Side-chain edits in a nanobody against a transcobalamin-like domain protein

The target was a transcobalamin-like C-terminal domain-containing protein from Campylobacterales, possibly one domain of the full protein. Its site comprised strands and loops bearing basic, polar and hydrophobic side chains.

Target sequence: MKLIVLSVFLALHCWGENLTVTLHYGDAKPDKVIETAYSRGMSALDVLKRISRVETSKTGQYRFVRSIDGVRSQIGKFGWFYLIDGESVNTTAENFILNDAKTMTWIYKVEACY

Starting nanobody: QVQLVESGGGLVQPGGSLRLSCAASGFTVSDYVMTWVRQAPGKGPEWIAVIDTDGETNRTDSTKGRFTISRDNAKNTLYLQMTSLKPEDTALYYCAKSEGFFTIPDYRGPGTQVTVSS

Predicted starting complex, target first:
């Protein structure tokens, strides 16, 4: 009895929120889908760095993703964008705290509207 | 306080060259994404060239490689070298400061007029 109760409590303490992460590399590579977990208070960037090779650059006071798994943004032509639960957010991935998020999608795409 | 002041515009004949300057104060140009944008009368703004914090540049395809962005960090100044100018290049040219290319600029200058005419 005591061991069963302890195992249940330990499992609950080790179990984070589940997240499905999709990486769309455009034409550079096949898409990647990763099932992972996060603790409350982790940022979108924290999880991205855990599951992929990420490079960032600082612009003013904000940090932006420049590369995921060797696929690098090209200023003015291609950039990395992300969705949380299918919706765009107006916060950098470093500053976006995952609370109840179930999906995160990163998209390498052309953005020509300026 | 942030300030951008463009200069170097004027009247030039087709085929001519100009160098536009954008003198910045209140911030360090190398810490931000800097762009040149032009706007002709009755038209929307058109981005021309961009330089990021790492010094990577790009430019719009519509100018066919005739315009080159650069910066001088010691002078805190952004440049646009324009060559082989055409009448369709006639516009107000201004520089802009932003956190990223796809973000709304924090500030733009008043611009300098470029007029290409015989």

Residues are numbered sequentially along each chain, not by an antibody scheme. Initially, the binder's CDR1 loop met target Gly60, its acidic CDR2 faced target Arg66, Arg72 and Ile75, and its CDR3 lay against target Tyr62, Glu111 and Tyr114. All structures and effects described here are computed predictions that have not been verified by experiment.

Design 1. In a word, the prediction for Asp54Glu/Phe102His was better. In CDR2, Glu54 kept the salt bridges to target Arg66 and Arg72 but lacked aspartate's hydrogen bond to Ser57. CDR3 residue 102 moved from target Glu111 to Phe81, while framework Trp47 reached target Cys113 and framework Asp61 paired with target Lys77. Neither edit could be credited alone, and both were carried forward as the working design.

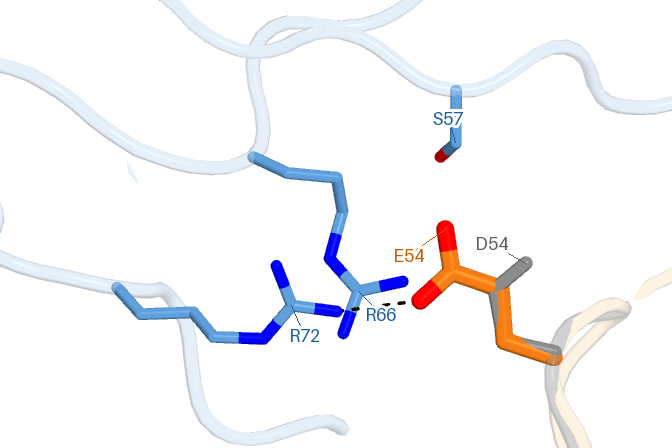
Asp54Glu beside target Ser57, Arg66 and Arg72, with the old side chain gray, the new one orange and target residues blue. These views use one predicted model apiece and draw its polar contacts as dashes; the text counts only contacts that most of the models share.

Design 2. With Asp52Thr/Gly100Phe, predicted affinity was lowered relative to the working design. CDR2 Asp52 had formed a salt bridge with target Arg66 and rested against Ile75, while CDR3 Gly100 had grazed target Thr59. The variant could not be placed reliably, so the missing charge was only a possible cause. Both edits were dropped.

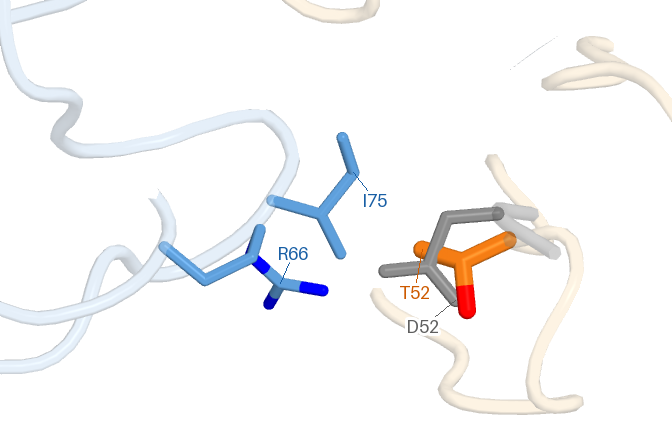
Asp52Thr with target Arg66 and Ile75.

Design 3. The Phe101Trp/His102Tyr variant was expected to bind far more weakly than the working design and was set aside. In CDR3, Phe101 had contacted target Ile75, Gly76, Glu111 and Cys113, and His102 had met target Phe81. Enlarging two adjacent rings may have crowded the interface, but no dependable binding geometry emerged to show this.

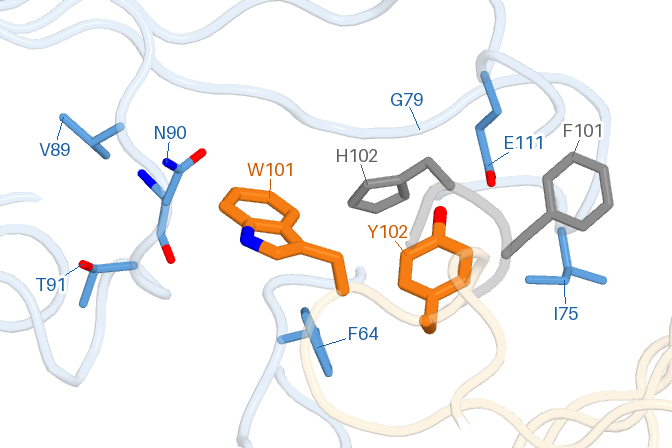
Phe101Trp/His102Tyr laid onto the earlier design's pose, with target residues including Phe64, Ile75 and Glu111.

Design 4. Swapping in Phe101Trp alone left an about equally good binder in the model. The indole stayed on target Ile75, traded the other contacts for Ser57, Phe64 and Arg66, and hydrogen-bonded to Ser73. Binder His102 gained target Glu111, while binder Trp47 lost target Cys113. The edit was not kept, but it suggested that the preceding decline came from Tyr102 or from the pairing.

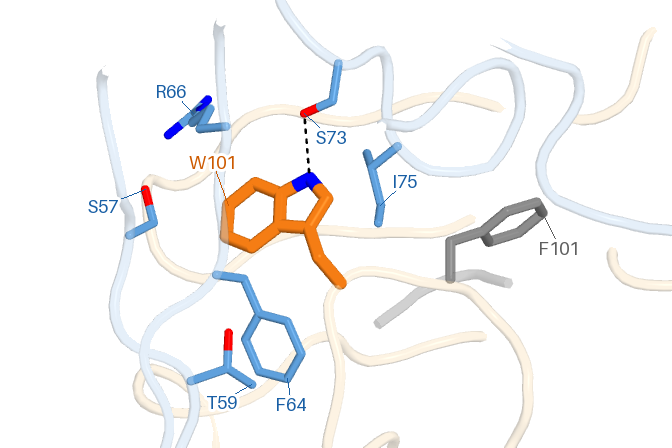
Phe101Trp, with the old binder laid onto the new pose, near target Ser57, Phe64, Arg66, Ser73 and Ile75.

Design 5. Thr103Ile pushed predicted binding upward and entered the working design. Threonine at this CDR3 position had only brushed target Tyr114, whereas isoleucine packed against it and hydrogen-bonded through its backbone to target Glu111. Binder Trp47 moved from target Cys113 to Lys77. The larger, nonpolar side chain probably suited the tyrosine ring better.

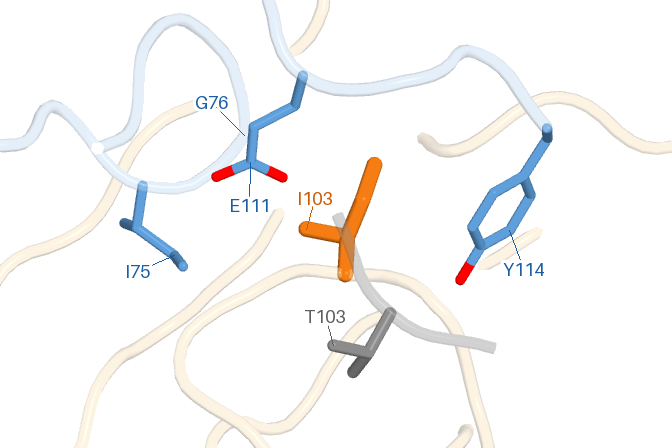
Thr103Ile, with the old binder laid onto the new pose, near target Ile75, Gly76, Glu111 and Tyr114.

Design 6. Summed up briefly, Ser98Tyr was predicted to be far worse, and it was discarded. The CDR3 serine had scarcely reached target Thr59. Tyrosine instead lay against target Tyr114, and binder Glu99 gained target Tyr62, but binder Val37, Trp47 and Glu54 lost their respective contacts with target Tyr114, Lys77 and Ser57. The new ring may have competed with the framework for Tyr114.

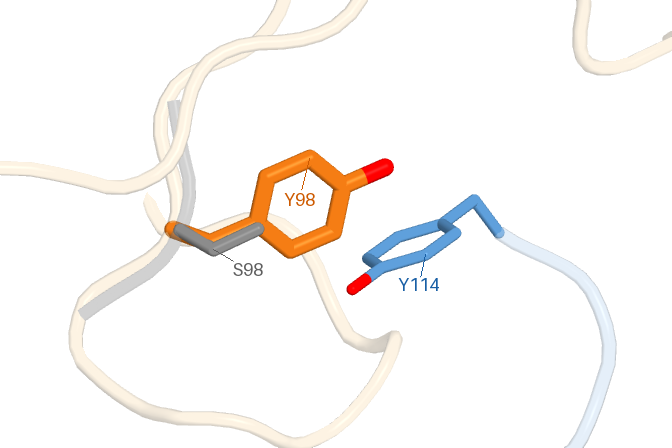
Ser98Tyr with target Tyr114.

Design 7. For Ile103Arg, computed affinity fell below that of the working design, so isoleucine stayed. Arginine remained against target Tyr114 and replaced the backbone hydrogen bond to target Glu111 with a salt bridge. Elsewhere, the same contacts were gained and lost as in design 6. The new charge pair apparently did not repay those losses.

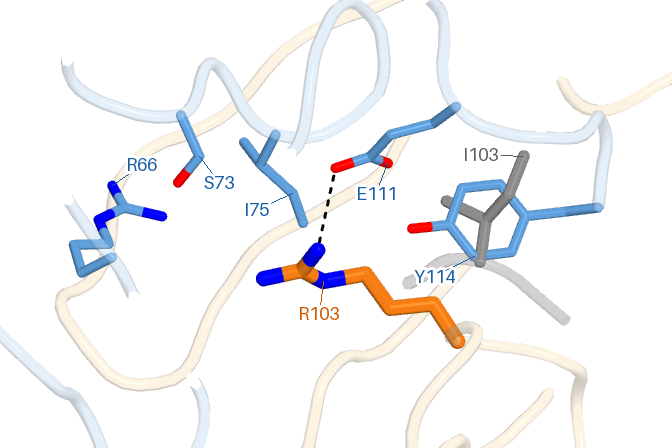
Ile103Arg, with the old binder laid onto the new pose, near target Arg66, Ser73, Ile75, Glu111 and Tyr114.

Design 8. The Glu56Asn/Gly100Tyr variant showed weaker predicted binding and was not retained. CDR2 Glu56 had paired with target Arg66 and Arg72, whereas neutral asparagine only skimmed Arg66 and Ile75. Tyr100 turned glycine's marginal contact with target Phe64 into packing, but binder Glu54 lost target Ser57 and binder Phe101 lost target Ser73. The missing salt bridges were a plausible cause, although the edits were not separated.

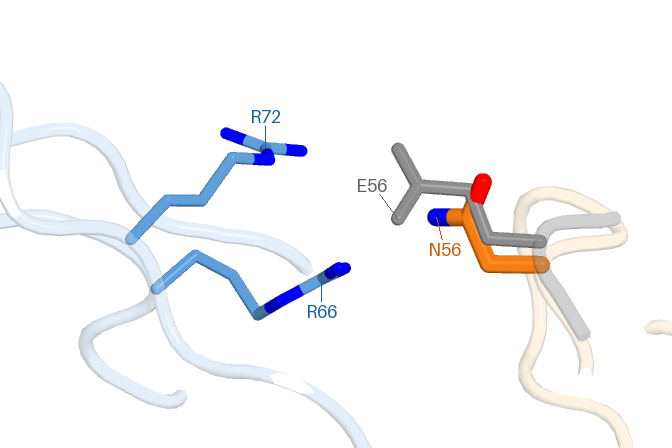
Glu56Asn with target Arg66 and Arg72.

Design 9. Introducing Asp52Trp/Thr53Asp into CDR2 left a weaker binder in the model, and neither edit was kept. Trp52 lay against target Ser57, Phe64 and Arg66 but gave up the Arg66 salt bridge. Residue 53 moved from target Thr59 to Ser57 and Lys58, hydrogen-bonding to the latter's backbone. The binder shifted, bringing CDR1 onto target Thr59 and losing contacts with target Arg72, Ile75 and Lys77. Added packing seemed a poor substitute for charge pairing.

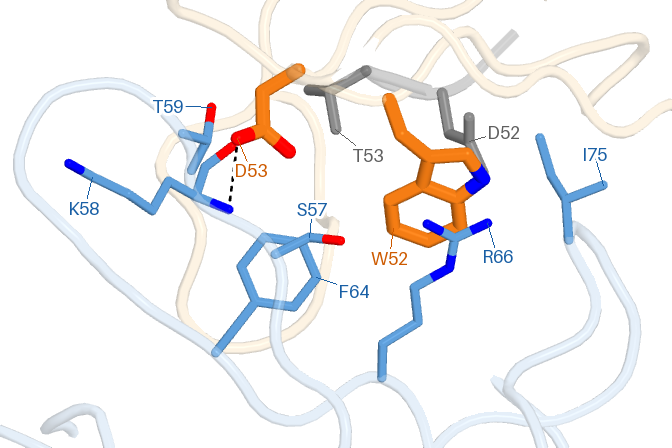
Asp52Trp/Thr53Asp with target Ser57, Lys58, Thr59, Phe64, Arg66 and Ile75.

Design 10. Asp31Glu moved predicted binding essentially nowhere and was not adopted. Both versions of this CDR1 residue formed the same backbone-to-backbone hydrogen bond with target Gly60, which probably explained why side-chain length mattered little.

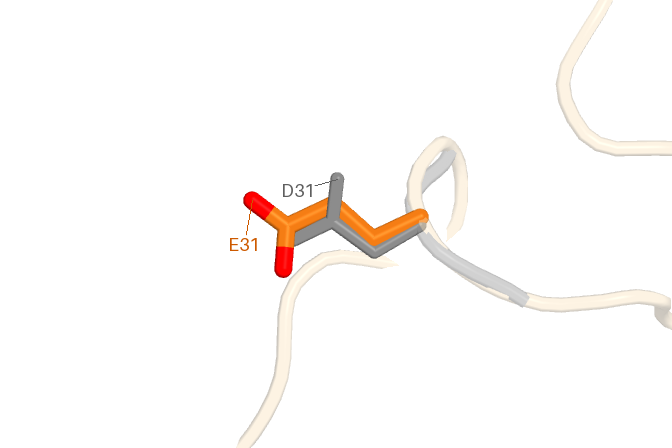
Asp31Glu, with no target residue close enough to be drawn.

Design 11. The computed verdict on Thr53Asn was, in a word, better. Threonine had simply rested on target Thr59, whereas asparagine hydrogen-bonded to target Ser57, Thr59 and the Lys58 backbone. An amide can both donate and accept hydrogen bonds, which likely suited this polar strand. Asn53 joined the working design.

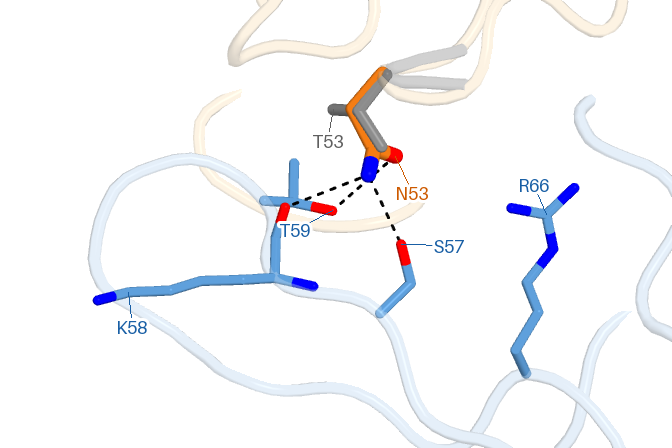
Thr53Asn with target Ser57, Lys58, Thr59 and Arg66.

Design 12. With Glu54Asp/Phe101Leu, modelled affinity was neither clearly raised nor lowered, and the working design stood. Asp54 kept both arginine salt bridges but lost the hydrogen bond that Glu54 by then made to target Ser57. Leu101, like phenylalanine, contacted target Phe64, Arg66 and Ile75, but exchanged Ser73 for Ser57 and Thr59. Target Thr59 switched its hydrogen bond from binder Asn53 to the binder's Glu99 backbone. The edits may have been individually neutral or may have offset each other.

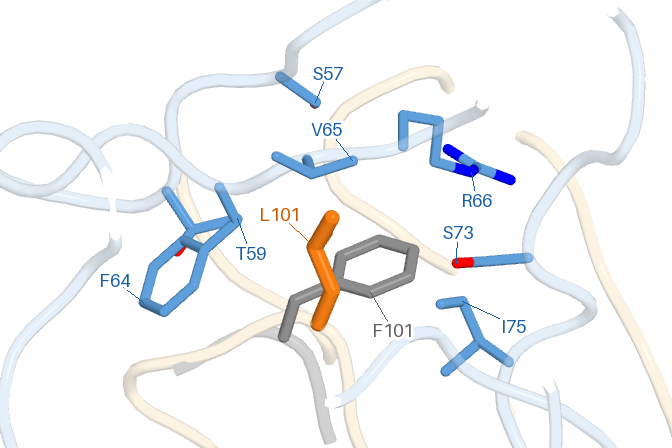
Phe101Leu with target residues including Ser57, Thr59, Phe64, Arg66 and Ile75.

Design 13. The Asp31Ala/Asn58Leu variant was predicted to bind far more weakly and was rejected. Ala31 preserved the backbone bond to target Gly60. In CDR2, Leu58 still touched target Lys77 but could not reproduce asparagine's hydrogen bond to the target Ile75 backbone, and binder Arg59 lost its backbone bond to Lys77. These changes pointed to binder position 58, though it was not edited alone.

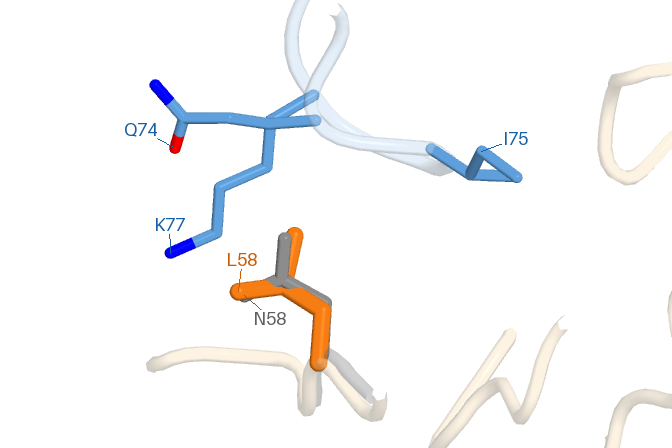
Asn58Leu with target Gln74, Ile75 and Lys77.

Design 14. Swapping in Phe101Trp/Ile103Arg left a weaker predicted binder, which was not carried forward. Of phenylalanine's partners, Trp101 retained only target Phe64, and Arg103 hardly reached target Tyr114, where isoleucine had packed. Binder Trp47, Asn53 and Arg59 also lost interactions with target Gly76, Thr59 and Lys77, respectively. The outcome was consistent with the earlier cost of Arg103 alone.

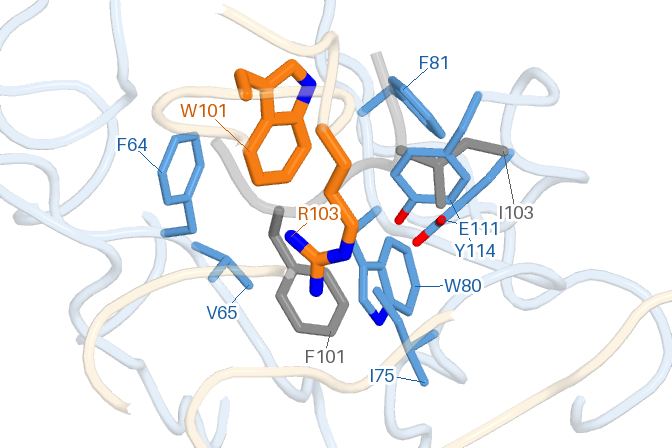
Phe101Trp/Ile103Arg, with the old binder laid onto the new pose, near target residues including Phe64, Ile75, Glu111 and Tyr114.

Design 15. Phe101Leu/His102Tyr pushed computed binding upward, and both edits entered the working design. Leu101 made the same contacts as in design 12, with the same switch of hydrogen bond at target Thr59. Tyr102 packed against target Glu111, which histidine had only grazed. The contrast with design 3 suggested that tyrosine fitted better beside leucine than beside bulky tryptophan, although binder positions 53 and 103 had also changed since then.

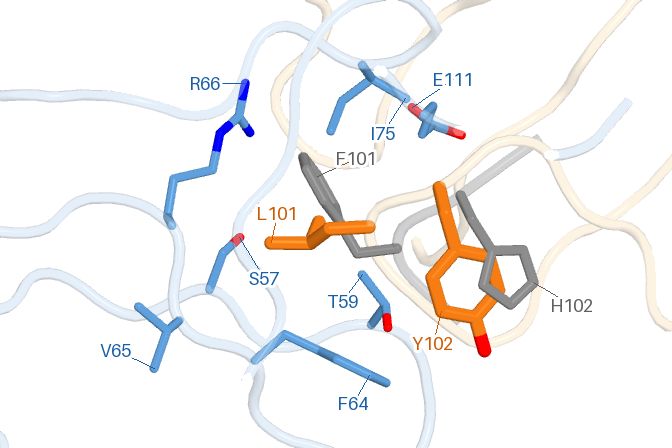
Phe101Leu/His102Tyr with target Ser57, Thr59, Phe64, Val65, Arg66, Ile75 and Glu111.

Design 16. In short, the prediction for Asn53Ser/Ile104Lys was far worse, and both edits were dropped. The shorter Ser53 kept the bond to the target Lys58 backbone but lost Ser57 and Thr59. CDR3 Ile104 had lightly touched target Glu111 and Cys113, whereas lysine found no consistent partner. CDR2 gained some packing on target Ser57 and Ile75, but framework Val37 and Pro45 left target Tyr114, and framework Trp47 left target Lys77. Either edit could have been responsible.

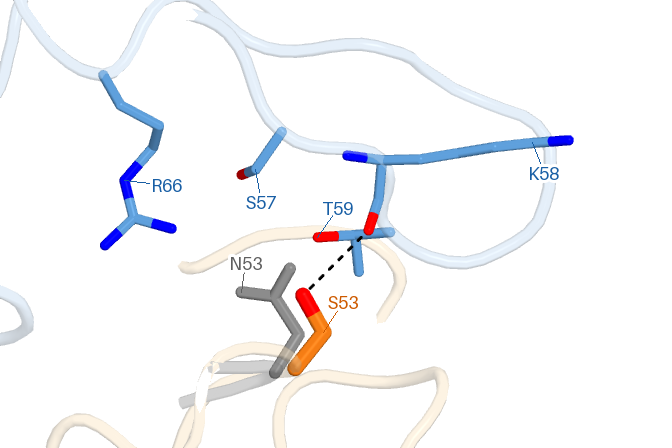
Asn53Ser with target Ser57, Lys58, Thr59 and Arg66.

Design 15 was the best overall. It carried Thr53Asn/Asp54Glu/Phe101Leu/Phe102Tyr/Thr103Ile and was predicted to bind far better than the starting nanobody, with a confidently modelled interface.

Final sequence: QVQLVESGGGLVQPGGSLRLSCAASGFTVSDYVMTWVRQAPGKGPEWIAVIDNEGETNRTDSTKGRFTISRDNAKNTLYLQMTSLKPEDTALYYCAKSEGLYIIPDYRGPGTQVTVSS

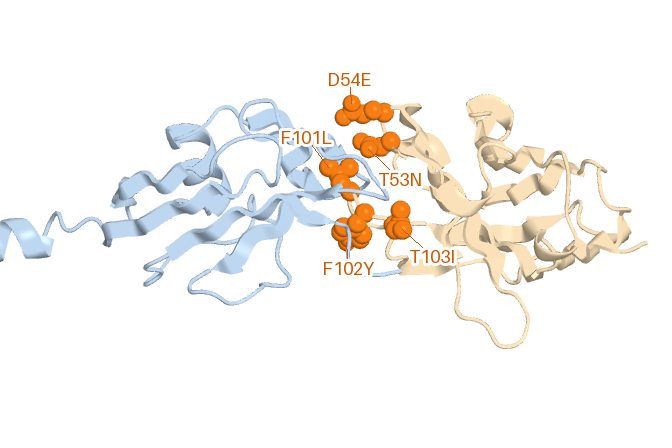
The final complex, with the target pale blue, the binder pale orange and side chains that differ from the start as orange spheres.

The predictions favored an acidic, hydrogen-bonding CDR2. Binder positions 52, 54 and 56 supplied carboxylates to the target's Arg66 and Arg72 patch, while asparagines at 53 and 58 bonded to the target's Ser57 strand and Ile75 backbone, respectively. In CDR3, they favored leucine at 101 against target Phe64 and Ile75, together with tyrosine at 102 against target Glu111, and nonpolar isoleucine at 103 against target Tyr114. Framework Val37, Pro45, Trp47 and Asp61 completed the interface around target Tyr114 and Lys77, and binder positions 31 and 99 contributed through their backbones.

The predictions disfavored tyrosine at binder position 98 and arginine at 103. With less certainty, because the edits came in pairs, they also disfavored removing CDR2 acids or amides, placing a ring at 100 or lysine at 104, and combining Trp101 with Tyr102. A new contact generally did not help when it came at the expense of the CDR2 salt bridges or the framework's packing on target Tyr114.